Student: What is the target?

Tutor: A methylated-DNA--protein-cysteine methyltransferase, a DNA repair protein, from Balneolaceae. The site comprises its last helix, its tail and nearby loops.

Student: The target sequence is: MTYQSYLETPIGYLRILSNGDGITEIKFQDTDGPEDPDIHTESARTQLREYFEGTRNKFDLVIQQDGTNFEHQVWNELTTIPFGSTTTYGTIAKKIGDTNFSQAVGNANGKNPIAVVIPCHRVIGSDNKLVGYAGGLQRKEWLLKHEGALLL

The starting minibinder, of 67 residues, is: SDDDEDDRAWVEQMKAKFAIVLPLLAEYFAMKERGEVTPEEVAYWDEVAANTEHLMRRAGIPPERLQ

Modelled complex:
Amino acid sequence: MTYQSYLETPIGYLRILSNGDGITEIKFQDTDGPEDPDIHTESARTQLREYFEGTRNKFDLVIQQDGTNFEHQVWNELTTIPFGSTTTYGTIAKKIGDTNFSQAVGNANGKNPIAVVIPCHRVIGSDNKLVGYAGGLQRKEWLLKHEGALLL
Amino acid sequence: SDDDEDDRAWVEQMKAKFAIVLPLLAEYFAMKERGEVTPEEVAYWDEVAANTEHLMRRAGIPPERLQ
């Protein structure tokens, strides 16, 4: 079963998917779509609305995304980056096992199926360049500015 | 309680950033008043000012008038 809710944000729509057991995908897109919600998609929509309104910094959601063991290691590490903070691909790679993993971390970061809630936008290059983001660099910049991680 | 510590840490972090950004905004507003800015500079710095004001309110710091 696939359930879905949509949230309009200042930077486009978020499509929120659930398998009935938890959130499987949150993805930016330009349009809304058909609503077929469950308890998980509605909870995520509410919490994401609060985040974009500026009243929520952390999420409390059940996540059910698929991925390799390495991808889960990366995504789990992402959840430790505080609201309003950034880290680098190299720092994450070092925490997971070796600074030589930075490119693989970048690839896993870009495959993050759960935008905003798993904060892949908080990972930047060692020279403070944004580098890449599945939702586009303009959305990444907006999220960082929204959180106060980037003012200029 | 962990949320409270995270919030305090965020506010302290923001105070440091405001100390850097607010003088830059003051310089921009003075230049804007003299007509010494391009349309591109206006678009950029007006966005910086709006976002800084929002973050100051969120941090519990009354924003100064930024224009």
């Amino acid at each position: 079963m696939t359930y879905q809710s949509y949230l309009e944000t200042p930077i486009g729509y978020l499509r929120i998917l659930s398998n009935g057991d938890g959130i499987t995908e949150i993805k930016f897109q330009d349009t809304d779509g058909p609503e077929d919600p469950d308890i998980h998609t509605e909870s995520a929509r509410t919490q994401l609305r609060e985040y974009f309104e500026g009243t929520r910094n952390k999420f409390d959601l059940v996540i059910q995304q698929d991925g390799t063991n390495f991808e889960h290691q990366v995504w789990n590490e992402l959840t430790t980056i505080p609201f309003g903070s950034t880290t680098t691909y190299g720092t994450i790679a070092k925490k997971i096992g070796d600074t030589n993993f930075s490119q693989a971390v970048g690839n896993a970061n870009g495959k993050n199926p759960i935008a905003v809630v798993i904060p892949c936008h908080r990972v930047i290059g060692s020279d403070n360049k944004l580098v890449g983001y599945a939702g586009g660099l303009q959305r990444k910049e907006w999220l960082l500015k929204h959180e106060g991680a980037l003012l200029l | 309680s962990d949320d409270d510590e995270d919030d305090r840490a965020w506010v302290e972090q923001m105070k440091a950033k405001f100390a850097i950004v607010l003088p830059l905004l003051a310089e921009y507003f003075a230049m804007k008043e003299r007509g010494e800015v391009t349309p591109e500079e206006v678009a950029y710095w007006d966005e910086v000012a709006a976002n800084t004001e929002h973050l100051m309110r969120r941090a519990g710091i009354p924003p100064e008038r930024l224009q």

Tutor: All structures and outcomes here are predictions, untested by experiment. Each mutant is compared with the parent, the best design so far. Changed residues are the binder's, and their partners are the target's.

Student: In binder helix 1, K17 hydrogen-bonds to G148's backbone and rests on L151. Would you keep K17->V?

Tutor: Drop it; predicted binding suffers. Valine still touches L151 but cannot make the hydrogen bond, which probably matters.

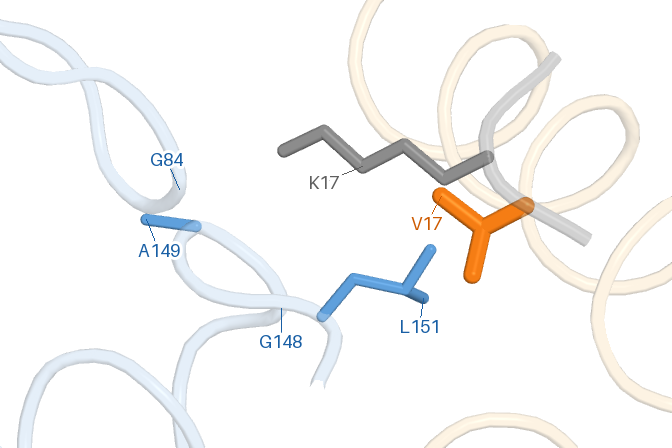
K17->V near target G148, A149 and L151, with the old side chain gray, the new orange and the target blue. Only one of the repeated predictions is pictured each time, with dashes for its possible hydrogen bonds; the description keeps to bonds found in a majority of the models.

Student: In helix 2, N51 lies against K145 and hydrogen-bonds to its backbone. Is N51->W an improvement?

Tutor: Yes, a predicted improvement, and it becomes the parent. Tryptophan spreads across W142, K145 and H146, likely burying enough surface to outweigh the lost bond.

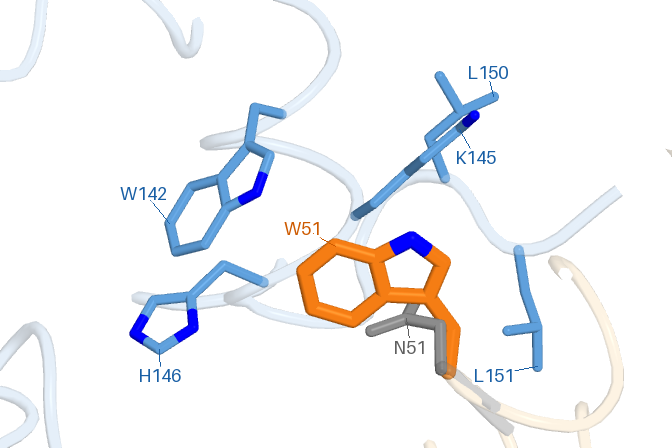
N51->W beside target W142, K145 and H146.

Student: M14 sits against G148. Is binding preserved with M14->Y?

Tutor: No, predicted binding falls sharply, with no reliable pose. A rigid ring may not fit so near the target's backbone.

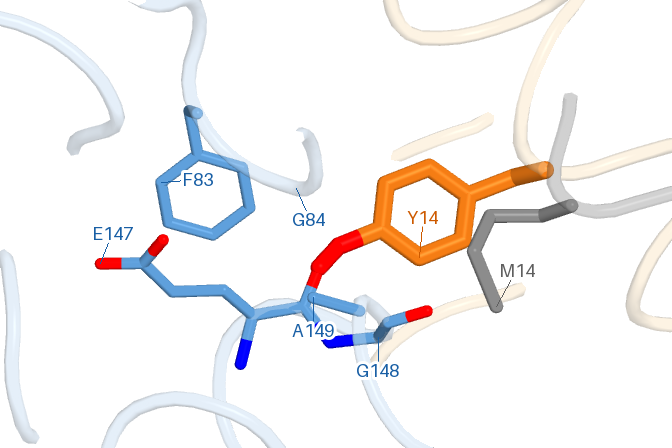
M14->Y near target F83, E147 and G148.

Student: V21 touches L151 and L152, and L55 touches G148. R58 lies against G54 and F83, hydrogen-bonding to N57 and the backbones of G54, R56 and H146. What is the net effect of V21->Y, L55->M and R58->K?

Tutor: A large predicted loss, with no dependable placement. Lysine may not sustain arginine's network, and tyrosine may crowd the leucines, but the effects are inseparable.

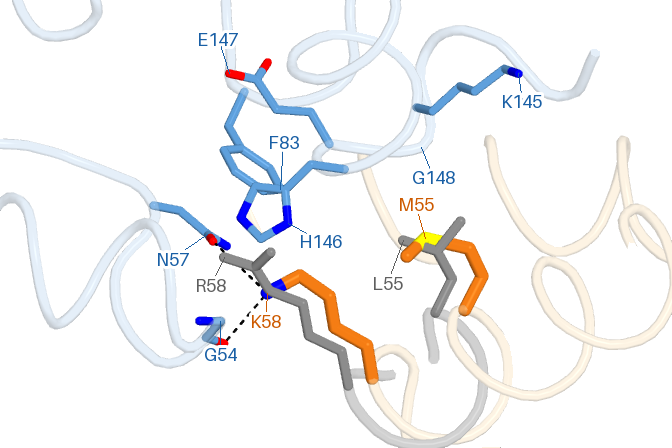
R58->K and L55->M near target G54, N57, F83 and G148.

Student: W10 rests on F83 and hydrogen-bonds to E147's backbone. Does W10->F improve or spoil binding?

Tutor: It spoils predicted binding badly. Phenylalanine touches F83 and G84 but lacks tryptophan's ring NH, suggesting that aromatic packing alone is insufficient.

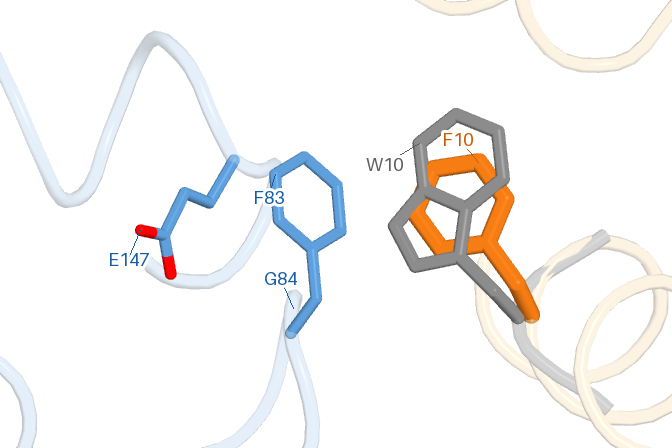
W10->F beside target F83, G84 and E147.

Student: Q13 grazes G84 and S85, K17 bonds to the G148 and A149 backbones, and L55 touches G148. Keep or drop Q13->K, K17->R and L55->F?

Tutor: Drop them; predicted binding suffers greatly, and the pose is uncertain. Added bulk around G148 could be responsible, though no single change can be blamed.

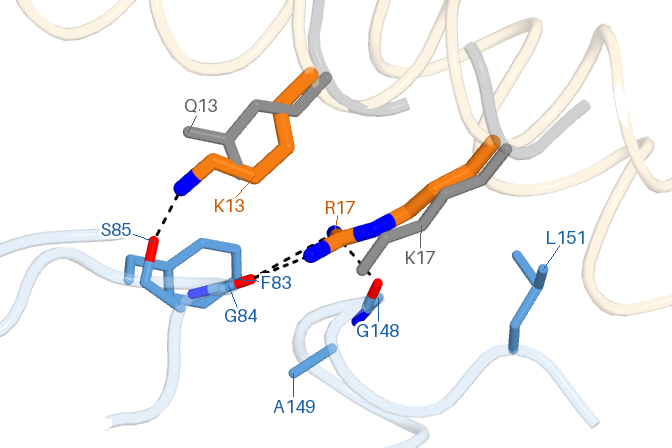
K17->R and Q13->K near target G84, S85, G148 and A149.

Student: Does K17->Y, replacing the lysine bonded to G148 and A149, improve on the parent?

Tutor: No, it is a large predicted step backward, without a convincing pose. Like valine, tyrosine lacks the flexible, charged tip that seems to suit these backbone oxygens.

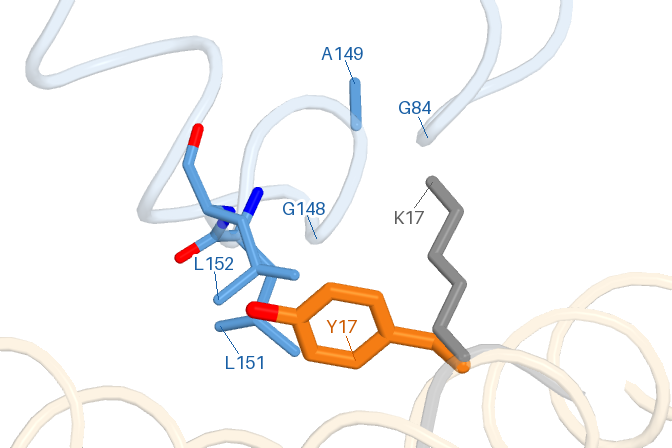
K17->Y overlaid on the parent's pose, near target G148, A149 and L151.

Student: V21 contacts L151 and L152. Does binding survive V21->A?

Tutor: Yes, it is essentially preserved in the prediction, and the parent stays. Alanine reaches only L152, so valine's contact with L151 appears dispensable.

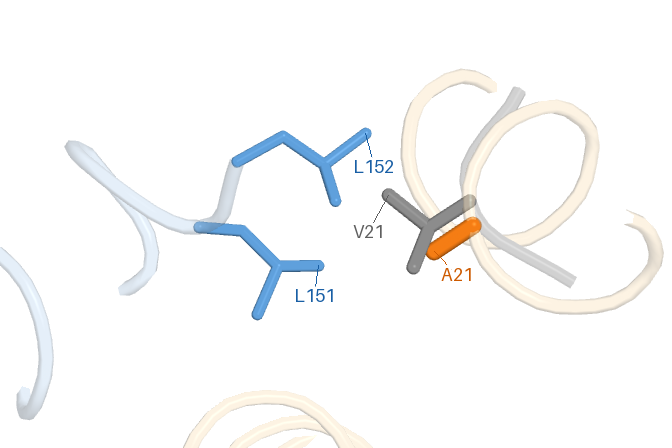
V21->A beside target L151 and L152.

Student: F18 touches L151, W45 touches L152, and E47 forms a salt bridge with K145. What do F18->L, W45->F and E47->Y do overall?

Tutor: They bring a heavy predicted loss and no trustworthy pose. Removing the charge or shrinking the cover over the leucines might each contribute.

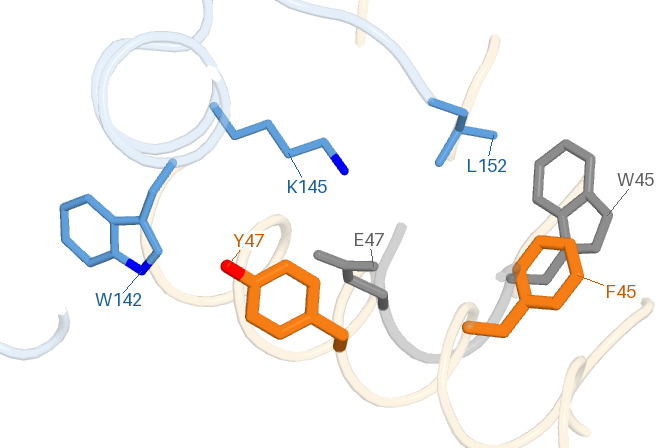
E47->Y and W45->F near target W142, K145 and L152.

Student: I20 brushes L152, E47 pairs with K145, and H54 skims H146. Do I20->E, E47->D and H54->S help or hurt?

Tutor: They help predicted binding, and all three enter the parent. E20 lies against L152, D47 keeps the salt bridge, and S54 has no lasting contact. Binder L55 also gains L151. These modest shifts don't clearly explain the gain or single out one change.

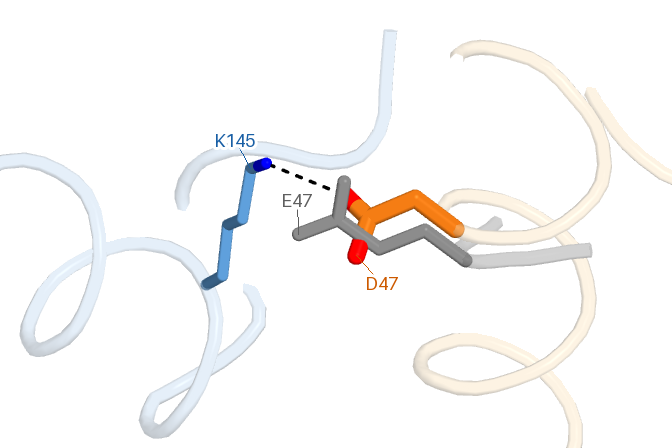
E47->D beside target K145.

Student: K17 bonds to G148 and A149, E20 touches L152, and R58 engages G54, N57 and F83. Would you keep K17->Q, E20->S and R58->F?

Tutor: Drop them; modelled binding is far weaker, with no settled pose. Two positively charged hydrogen-bond donors disappear together, a plausible but unisolated cause.

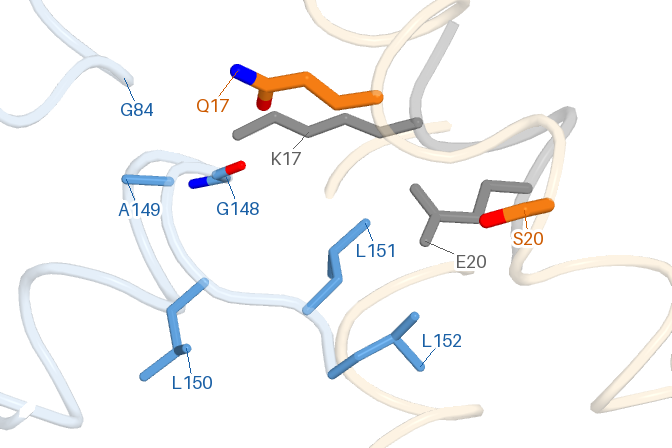
K17->Q and E20->S overlaid on the parent's pose, near target G148, A149 and L152.

Student: Back at V21, against L151 and L152, is V21->L an improvement?

Tutor: No, a big predicted step backward. Leucine touches both, but binder K17 loses its bond to A149, F18 loses L151 and E20 loses L152. Since alanine is tolerated, extra bulk probably displaces the tail.

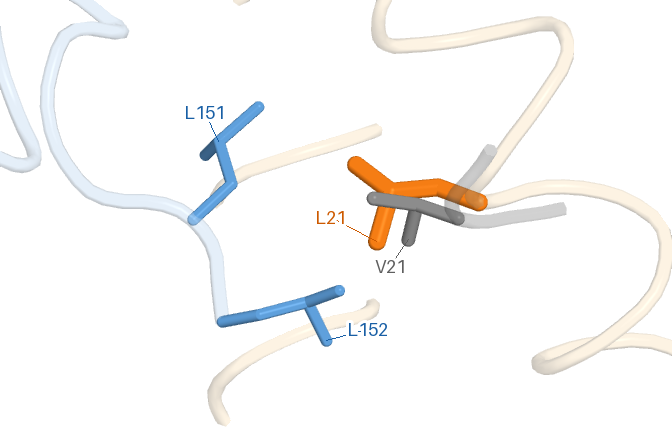
V21->L beside target L151 and L152.

Student: W10 engages F83 and E147's backbone. Is binding preserved with W10->M?

Tutor: No, the prediction is much poorer, and the placement is unreliable. Methionine, like phenylalanine, offers neither the broad double ring nor its hydrogen bond, and either may matter.

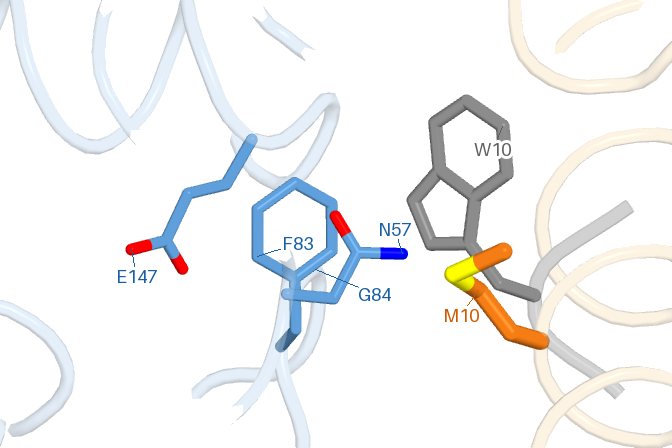
W10->M near target F83, G84 and E147.

Student: Q13 hydrogen-bonds to S85 and G84's backbone, Y44 grazes L152, and W51 covers W142, K145 and H146. What is the net effect of Q13->K, Y44->K and W51->T?

Tutor: A predicted loss. K13 keeps only the S85 bond, K44 has no stable partner, and T51 touches L151 instead. Uncovering the helix likely contributes, though the other changes may too.

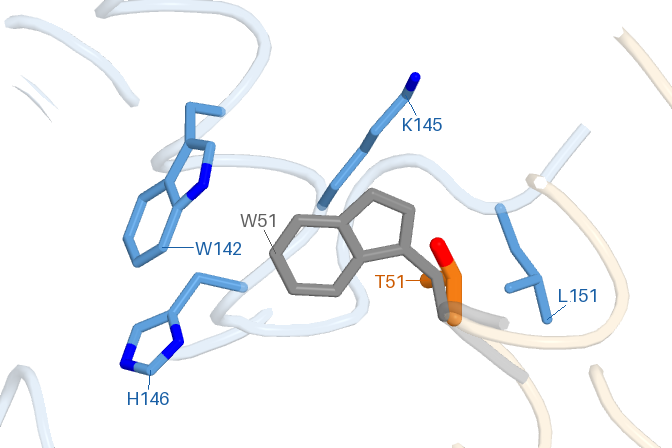
W51->T near target W142, K145, H146 and L151.

Student: D6 forms a salt bridge with target K58, W51 covers the same helix patch, and L55 touches G148 and L151. Do D6->E, W51->T and L55->T improve or spoil binding?

Tutor: They spoil it in the prediction. E6 retains the bridge, but T51 reaches only K145, and T55 merely grazes K145, G148 and L151. Reduced packing at either threonine could explain it.

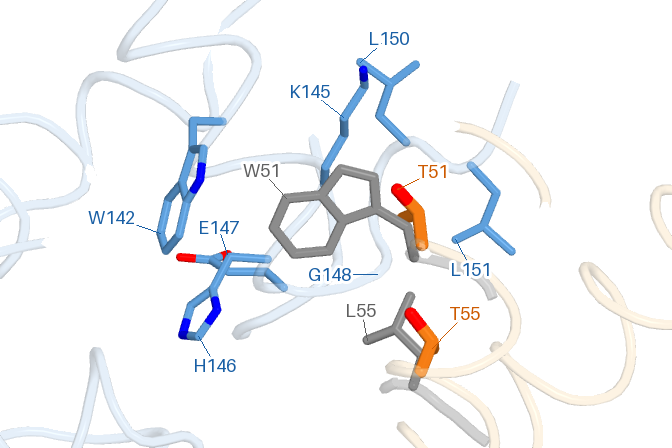
W51->T and L55->T near target W142, K145, G148 and L151.

Student: M14 touches G148, V48 brushes L151 and L152, and W51 spans W142, K145 and H146. Keep or drop M14->E, V48->L and W51->G?

Tutor: Drop them; expected binding suffers severely, and no credible pose emerges. Glycine removes the ring and may loosen the binder's helix, while glutamate may bury a charge. The causes remain entangled.

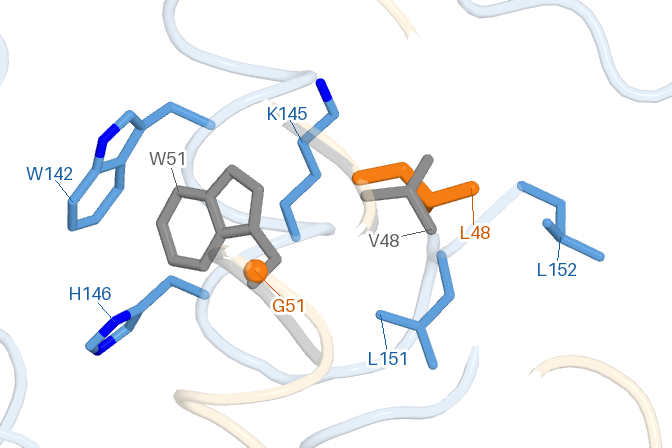
W51->G and V48->L overlaid on the parent's pose, near target W142, K145, L151 and L152.

Student: Which design is best overall?

Tutor: The one carrying N51->W, I20->E, E47->D and H54->S. Its predicted binding far exceeds the start's, with a confidently modelled interface.

Its sequence is: SDDDEDDRAWVEQMKAKFAEVLPLLAEYFAMKERGEVTPEEVAYWDDVAAWTESLMRRAGIPPERLQ

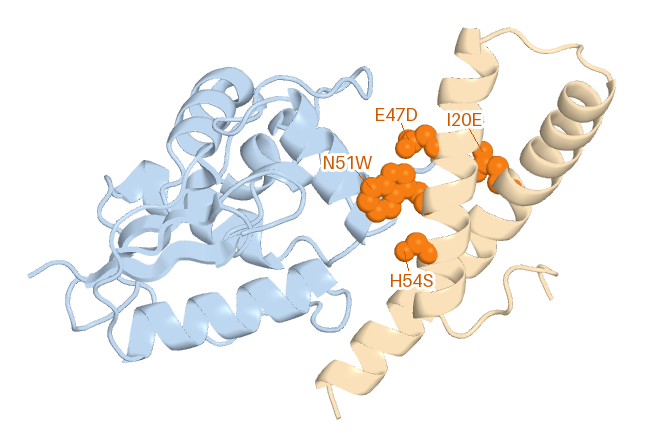
The final complex, target pale blue and binder pale orange, with changed side chains as orange spheres.

Student: What does this target want from a binder?

Tutor: The predictions favor tryptophan at binder position 10, against F83 and E147's backbone; lysine at 17, bonding to the G148 and A149 backbones; and tryptophan at 51, covering W142, K145 and H146. Position 21 suits a small side chain, valine or alanine, and 14 prefers methionine to tyrosine.

Binder F18, L24, W45 and L55 enclose the tail leucines with hydrophobic side chains, D6 and D47 pair with target K58 and K145, and R58 bonds to the G54 and N57 loop, though none is tested alone. The predictions argue against adding bulk at 14 or 21, shrinking either tryptophan, and giving up the backbone hydrogen bonds at 10 and 17.